Q: The target is a bacterial carrier domain-containing protein, with this sequence: MTQEEINQRLSQLFKTVFKQPDLEIAPEMTASDVEGWDSITHLDLITAVEGEFNIEINGFDVMGLQNVGDLEKLVARKLEE

The starting antibody Fv, numbered sequentially along each chain, is: VH: QVQLVQSGAEVKKTGSSVKVSCKASGYTFTGSLVHWVRQAPGQALEWMGHFVINSGNTKYNDKFKGRVTLTVDRSMSTAYMELSSLRSEDTAMYYCKTWVRQRDYWGQGTMVTVSS VL: DIVMTQSPDSLAVSLGERATINCKSSQSLQYNEYTPDYVTWYQQKPGQPPKLLIYWTDTRYSGVPDRFSGSGSGTDFTLTISSLQAEDVAVYYCQNSRDASFTFGQGTKVEIK

Predicted starting complex, target first:
């Protein structure tokens, strides 16, 4: 799966989870940059990502996520494993 | 197609202010962000700050110590960079840029010349 | 602020030969062992905006020829042009793209020997 395909699917998940159909995610965006992104919806997002890509994201993976780019890279890494 | 079109060249005196515009088209402006970067003639690129349009979240390079103000007009899909208390070393090409759907887009640049 | 220092400042390479540009950050760009290093490489020709080549240290931007590659971790990063072409004459910049200050290196001019 290409980085562009990962971004397209992640973009759709962000729009759905945060109810923002116009959101254009960028790698540097943090939780404070996306309205409605808090510790609870963060876990909702992670669960949605696991289901979308058929991957497992453990607690150490989650602890390392600071921005959208971290999540995009994590998905790419998990798909290569 | 995504496009960023900047306002025209400016000639300013020291101590005044400049406001550069960056009009976006071809994507949903309000869901994105805009970075501002400048380059003095023959010098390295320098990041000035960014504006996350949805949240209004803004980050500035501390080097400018409050001389930079980033704003947007959401109805006009336009971002603005205002630099106050201009000095001769602020003479530079000023760029806006964005990242949309895994693509890097830059405006054409706005030359600002500051003289006494 | 994180300082990005490039070496060399300029470099002359014969057509078809390898060009190597180094970029060193003043402190580690790795937040922890699970997060990527956010180093970005740009190419800039006179009178043009910079063009993105590599992001996230080693990810080639769409449409960039595969002779361009990035590598590195921590404080030491490298842009490699495996076989220099005439159109590769430009100034190259590294950038810290992680959530600190988005600082650029001073640039490396690449020219044909």
């Amino acid at each position: 799966m290409t980085q562009e395909e990962i971004n397209q699917r992640l973009s759709q998940l962000f729009k759905t989870v945060f109810k923002q159909p116009d959101l254009e995610i960028a790698p540097e965006m943090t939780a404070s940059d996306v309205e409605g992104w808090d510790s609870i919806t963060h876990l909702d997002l992670i669960t949605a990502v696991e289901g979308e890509f058929n991957i497992e994201i453990n607690g150490f993976d989650v602890m390392g996520l600071q921005n959208v780019g971290d999540l995009e890279k994590l998905v790419a890494r998990k798909l290569e494993e | 197609q995504v496009q960023l079109v900047q306002s025209g060249a400016e000639v300013k005196k020291t101590g005044s202010s400049v406001k550069v515009s960056c009009k976006a088209s071809g994507y949903t402006f309000t869901g994105s962000l805009v970075h501002w970067v400048r380059q003095a003639p023959g010098q390295a690129l320098e990041w000035m700050g960014h504006f996350v349009i949805n949240s209004g979240n803004t980050k500035y390079n501390d080097k400018f110590k409050g001389r930079v103000t980033l704003t947007v007009d959401r109805s006009m899909s336009t971002a603005y960079m205002e630099l106050s208390s201009l000095r001769s070393e602020d003479t530079a090409m000023y760029y806006c840029k964005t990242w949309v759907r895994q693509r890097d887009y830059w405006g054409q640049g706005t030359m600002v010349t500051v003289s006494s | 602020d994180i300082v990005m220092t490039q070496s060399p400042d300029s470099l002359a390479v014969s057509l078809g030969e390898r060009a190597t540009i180094n970029c060193k950050s003043s402190q580690s760009l790795q937040y922890n062992e699970y997060t990527p290093d956010y180093v970005t490489w740009y190419q800039q020709k006179p009178g043009q905006p910079p063009k993105l080549l590599i992001y996230w240290t080693d990810t080639r931007y769409s449409g960039v020829p595969d002779r361009f590659s990035g590598s590195g971790s921590g404080t030491d990063f490298t842009l490699t042009i495996s076989s220099l072409q005439a159109e590769d004459v430009a100034v190259y910049y590294c950038q810290n793209s992680r959530d600190a200050s988005f600082t650029f290196g001073q640039g490396t001019k690449v020219e044909i020997k």

A: All structures and binding outcomes here are predictions from modeled complexes, not measurements.

Q: The first step is S to Y at position 55 of VH, in CDR-H2, where serine rests against target D33. What happens?

A: Predicted affinity falls sharply, and no reliable binding pose emerges. The ring may be too bulky for this spot. The starting design remains the reference, the best so far, on which each step builds.

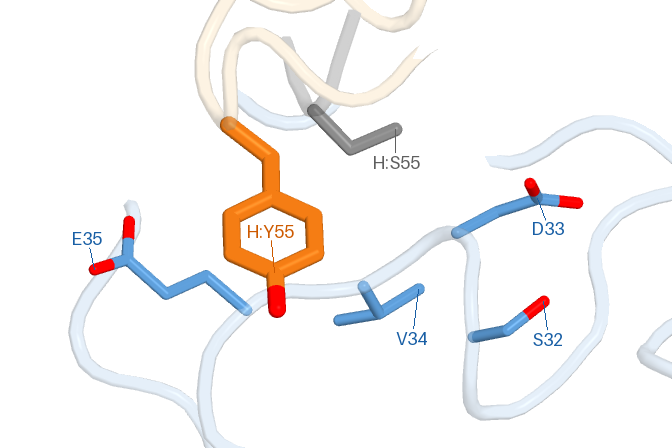
VH S to Y at position 55 near target S32, D33 and E35, with the old side chain gray, the new one orange and target residues blue. Each close-up shows one of several predicted models, with close polar atoms joined by dashes; some don't hold up in repeat predictions, and the text doesn't count them.

Q: VH L33, in CDR-H1, lies against target A26, E28 and M29. What about L to A at position 33?

A: Predicted binding is much weaker. The new contacts are uncertain, but a methyl group probably covers too little of this partly nonpolar patch.

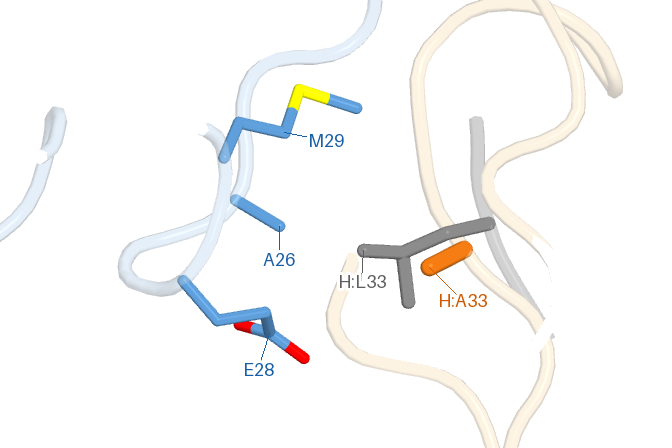
VH L to A at position 33, with target A26, E28 and M29.

Q: And F to I at position 102 of VL, whose ring meets target E28 from CDR-L3?

A: That brings a large fall in predicted affinity, with no dependable pose. Isoleucine is also hydrophobic, so the ring's flat shape or reach may be what matters.

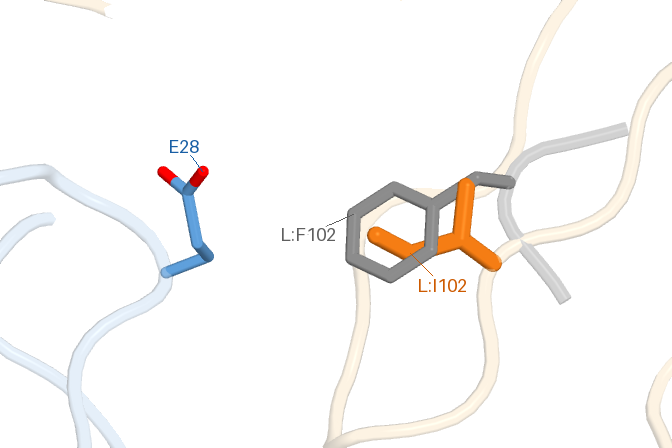
VL F to I at position 102, beside target E28.

Q: Back at VH L33, over target A26, E28 and M29, how does L to Y at position 33 fare?

A: Predicted affinity falls steeply. The complex is unresolved, though tyrosine plausibly overfills the space that alanine underfills.

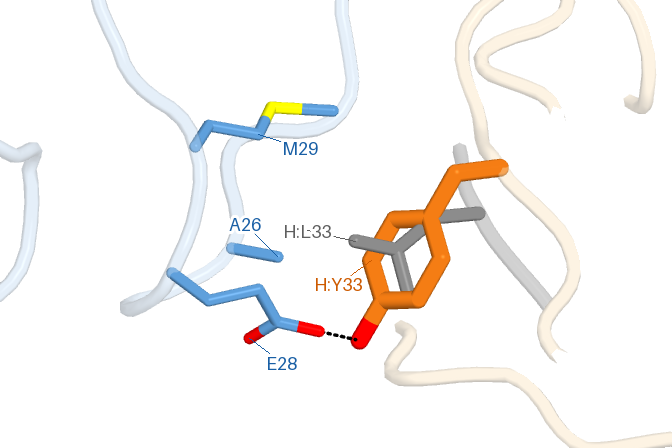
VH L to Y at position 33, with target A26, E28 and M29.

Q: VH N57, in CDR-H2, hydrogen bonds to target S32 and D33. What does N to D at position 57 do?

A: It makes predicted binding far weaker and leaves the pose uncertain. Aspartate lacks the amide's hydrogen bond donor, and its charge likely repels target D33.

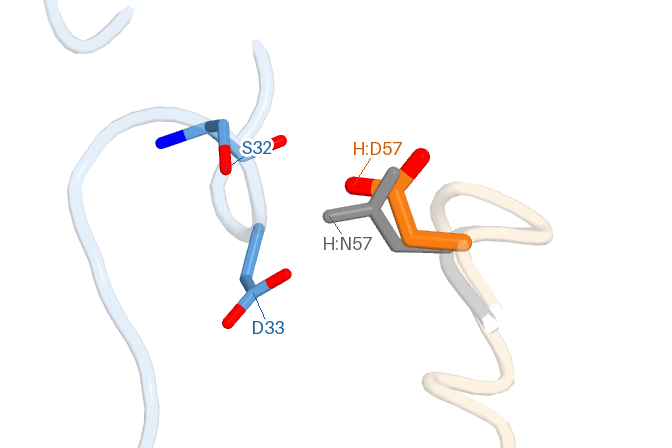
VH N to D at position 57, with target S32 and D33.

Q: The next step combines, in VH, S to A at position 32, N to G at position 54, N to V at position 57 and R to T at position 101. S32 touches target E24, and R101 forms a salt bridge with it. N54 hydrogen bonds to target Q20, and N57 to target S32 and D33. What is the result?

A: Predicted affinity falls, and the binder cannot be placed reliably. Lost polar contacts are a plausible cause, but no single substitution can be blamed.

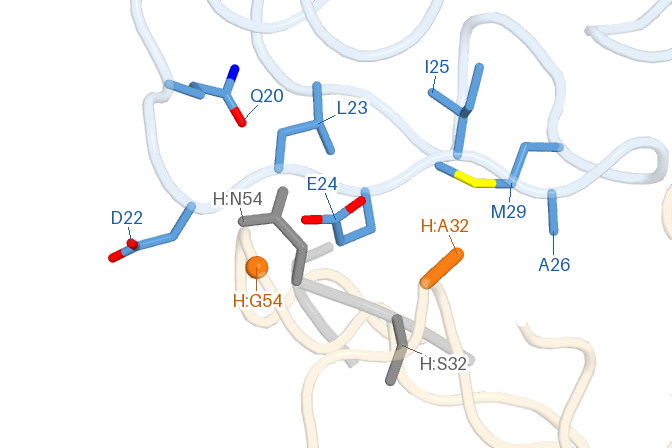
VH S to A at position 32 and N to G at position 54, near target Q20 and E24.

Q: What about L to G at position 33 of VH, again replacing the leucine against target A26, E28 and M29?

A: Predicted binding is far weaker, with no trustworthy pose. Glycine presumably leaves the patch uncovered and may loosen the loop.

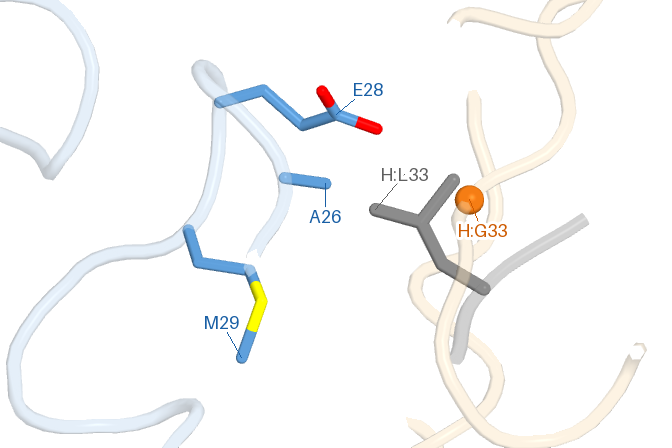
VH L to G at position 33, with target A26, E28 and M29.

Q: VH T28, in CDR-H1, touches target D22. What comes of T to R at position 28?

A: Predicted affinity is about the same. Arginine keeps the contact and adds a salt bridge to D22, whose benefit may be offset by shedding water and restraining a long side chain. The reference keeps threonine.

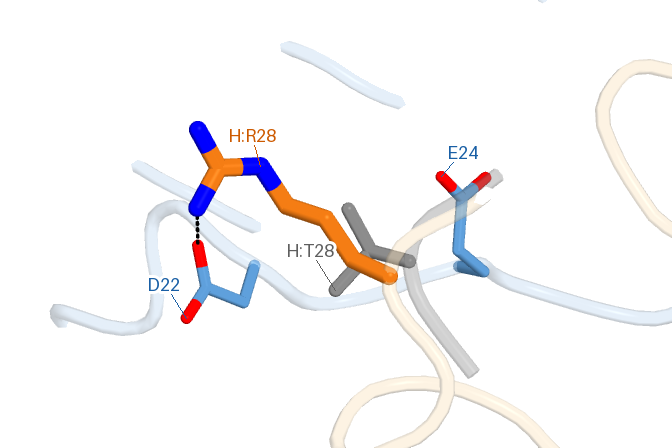
VH T to R at position 28, with target D22 and E24.

Q: And Q to G at position 102 of VH, where the CDR-H3 glutamine leans on target N7?

A: Predicted affinity rises, making this the new reference. Glycine holds no steady target contact. Elsewhere, VL T59 gains a hydrogen bond to target K73, and VL P36 leaves target D70. The contacts do not clearly explain the gain, though removing the side chain may let the antibody settle differently.

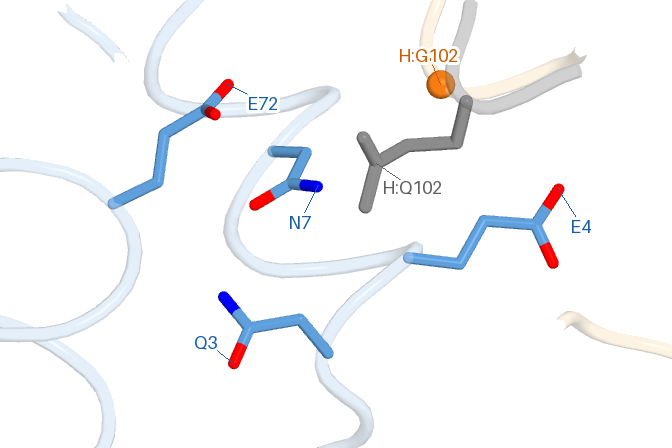
VH Q to G at position 102, with target Q3, E4, N7 and E72.

Q: Now VH takes S to G at position 32, H to N at position 35 and N to R at position 54, while VL takes R to G at position 98. In VH, S32 touches target E24, and H35 and N54 hydrogen bond to target E28 and Q20, respectively. VL R98 hydrogen bonds to target Q66 and pairs with target D70. How does this compare?

A: Predicted binding is much weaker, so the reference stands. No clear pose emerges. Disturbing polar contacts on both chains may be responsible, but the individual effects cannot be separated.

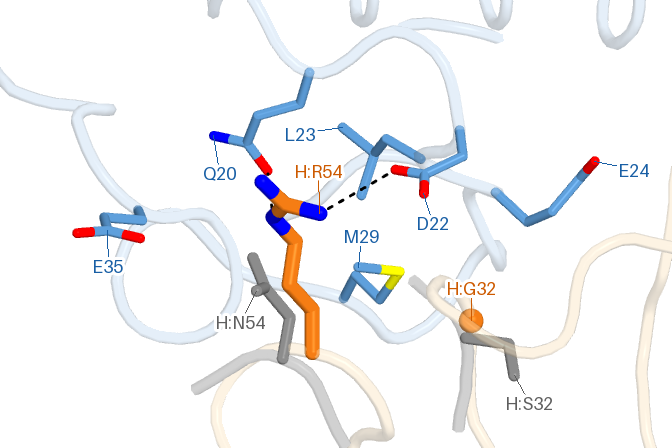
VH N to R at position 54 and S to G at position 32, near target Q20 and E24.

Q: VH W99, in CDR-H3, covers target A26 and P27. What follows from W to L at position 99?

A: Predicted affinity falls a long way, and the new contacts are unknown. Aromatic rings stack well on proline, and leucine probably cannot replace that broad face.

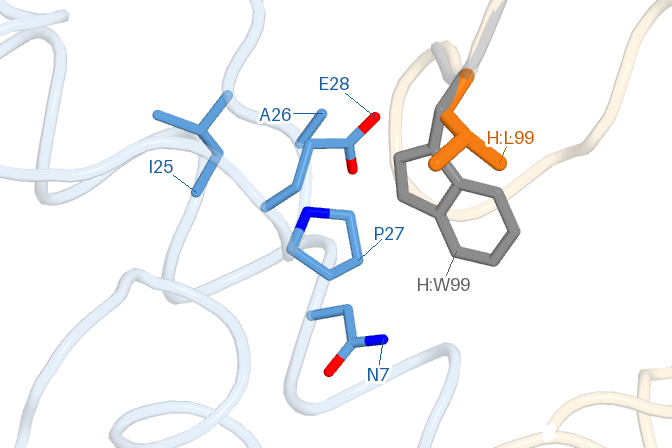
VH W to L at position 99, near target A26 and P27.

Q: VL Y38, in CDR-L1, hydrogen bonds to target N67 and D70 and lies against N67 and G69. What about Y to Q at position 38?

A: Predicted binding is much stronger, and this becomes the reference. Glutamine still hydrogen bonds to target N67 and D70. New hydrogen bonds link the VH G102 backbone to target N7 and VL N32 to the target M63 backbone, and VH H35 settles against target E28. VL Y34, T35 and P36 lose contacts with target R77, D70 and K73, respectively. A slimmer, flexible polar side chain may let both chains seat better.

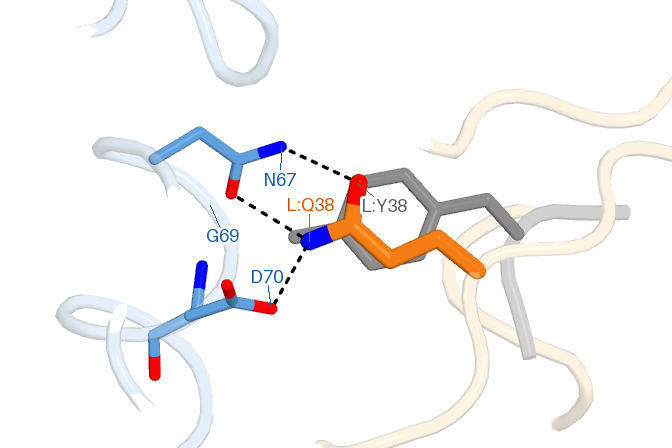
VL Y to Q at position 38, with target N67, G69 and D70.

Q: In the same loop, VL Y34 rests on target F60 and M63. What does Y to M at position 34 do?

A: It leaves predicted affinity essentially unchanged. Methionine touches the same residues, suggesting that nonpolar surface suffices here. Tyrosine stays in the reference.

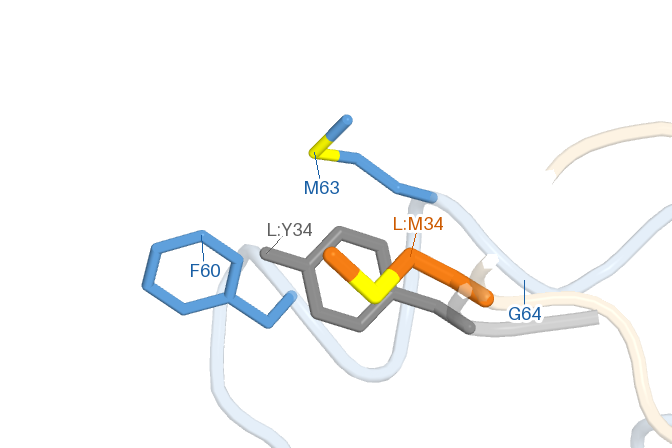
VL Y to M at position 34, with target F60, M63 and G64.

Q: And N to S at position 32 of VL, where asparagine hydrogen bonds to the backbone of target M63?

A: Predicted affinity falls sharply, so asparagine stays. Serine only grazes target G64 and is probably too short to make the bond. The loop's contacts also shift: VL Y34 leaves target M63 and bonds to target R77, VL Y31 meets target G64, and VL T35 replaces VL P36 against target D70.

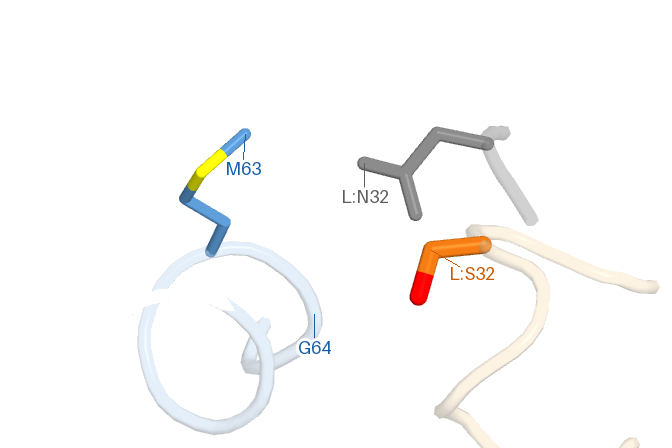
VL N to S at position 32, with target M63 and G64.

Q: Another step joins N to S at position 54 of VH with three VL substitutions: P to D at position 36, Q to K at position 38 and T to W at position 59. Beforehand, VL P36 touches target D70, and hydrogen bonds link VH N54 to target Q20, VL Q38 to target N67 and D70, and VL T59 to target K73. What happens?

A: Predicted binding is stronger, and all four enter the reference. VL K38 forms a salt bridge with target D70. VL D36 pairs with target K73 and R77, although it sits near the like-charged D70. VL W59 spreads over target Q3, E72, K73 and A76, while VL W56 shifts its packing toward target E28 and N67. VH S54 only brushes the target. Better charge matching may help, but this step isolates no substitution.

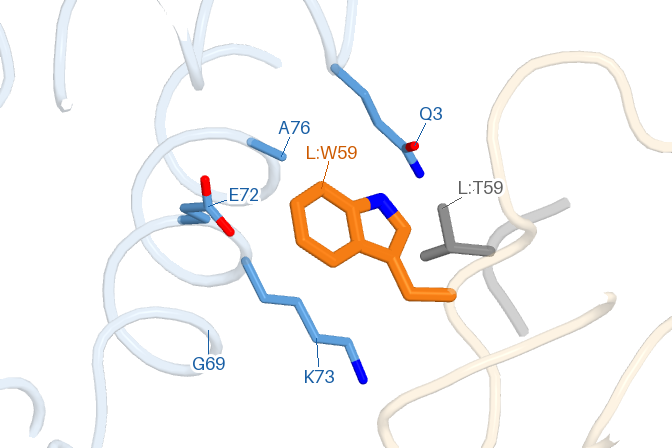
VL T to W at position 59, with target Q3, E72, K73 and A76.

Q: VH L33 still contacts target A26, E28 and M29. How does L to V at position 33 turn out?

A: Predicted affinity holds about level, and the reference keeps leucine. Valine touches only target M29. Given the alanine, glycine and tyrosine results on the starting design, a medium aliphatic side chain reaching M29 seems to be what counts.

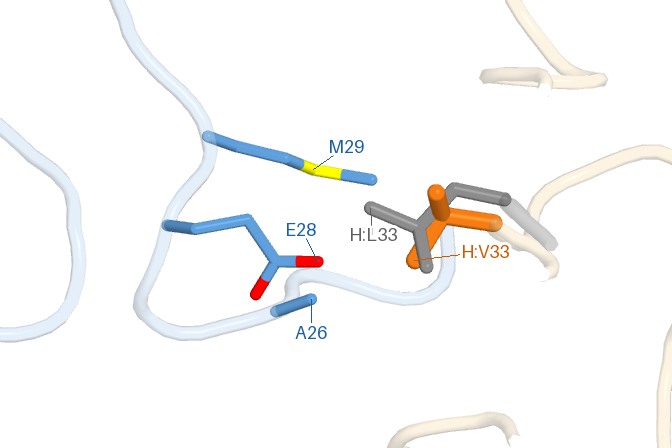
VH L to V at position 33, with target A26, E28 and M29.

Q: What about W to T at position 59 of VL, replacing the CDR-L2 tryptophan on target Q3, E72, K73 and A76?

A: Predicted binding is about as strong, and the reference is unchanged. Threonine hardly reaches target K73, but VL W56 returns to target E72 and K73, and VL R98 regains its salt bridge to target D70. VL D36 loses both its pairing with target K73 and its closeness to D70. Tryptophan thus looks dispensable, perhaps because neighbors compensate, and the earlier gain probably involves one or more of its companion substitutions.

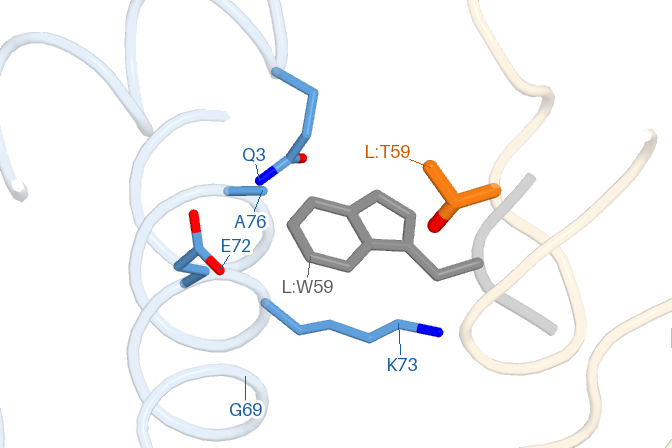
VL W to T at position 59, with target Q3, E72, K73 and A76.

Q: Which design is best overall?

A: The current reference, whose predicted binding is far stronger than the starting design's. Its new residues are S54 and G102 in VH, and D36, K38 and W59 in VL: VH: QVQLVQSGAEVKKTGSSVKVSCKASGYTFTGSLVHWVRQAPGQALEWMGHFVISSGNTKYNDKFKGRVTLTVDRSMSTAYMELSSLRSEDTAMYYCKTWVRGRDYWGQGTMVTVSS VL: DIVMTQSPDSLAVSLGERATINCKSSQSLQYNEYTDDKVTWYQQKPGQPPKLLIYWTDWRYSGVPDRFSGSGSGTDFTLTISSLQAEDVAVYYCQNSRDASFTFGQGTKVEIK

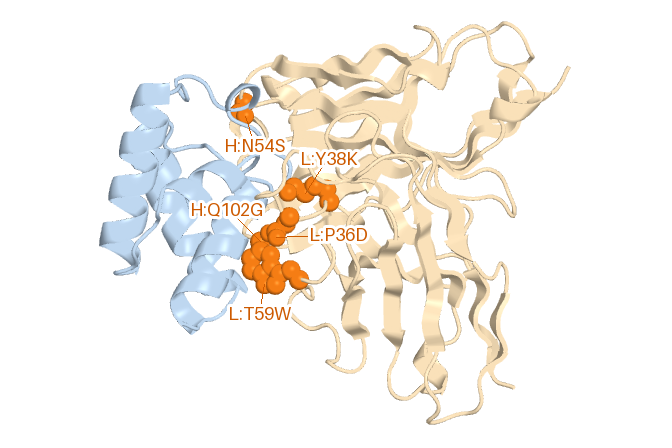
The whole final complex, with the target pale blue, the binder pale orange and side chains that differ from the start as orange spheres.

Q: What does this target want from a binder?

A: Around target A26 to M29, the predictions favor closely fitted packing: leucine or valine at VH 33, tryptophan at VH 99 and phenylalanine at VL 102. Beside target D33, they favor a small residue at VH 55 and a neutral amide at VH 57. They also prefer glycine at VH 102, asparagine at VL 32 to reach the target M63 backbone, and a flexible hydrogen bond donor at VL 38 facing target D70. Lysine there and aspartate at VL 36, near target K73 and R77, are supported only as part of a combination.

VH 28, VL 34 and VL 59 tolerate the alternatives tried. For predicted affinity, the things to avoid are tiny or aromatic residues at VH 33, bulk at VH 55, negative charge at VH 57, a shorter side chain at VL 32, and loss of the rings at VH 99 or VL 102.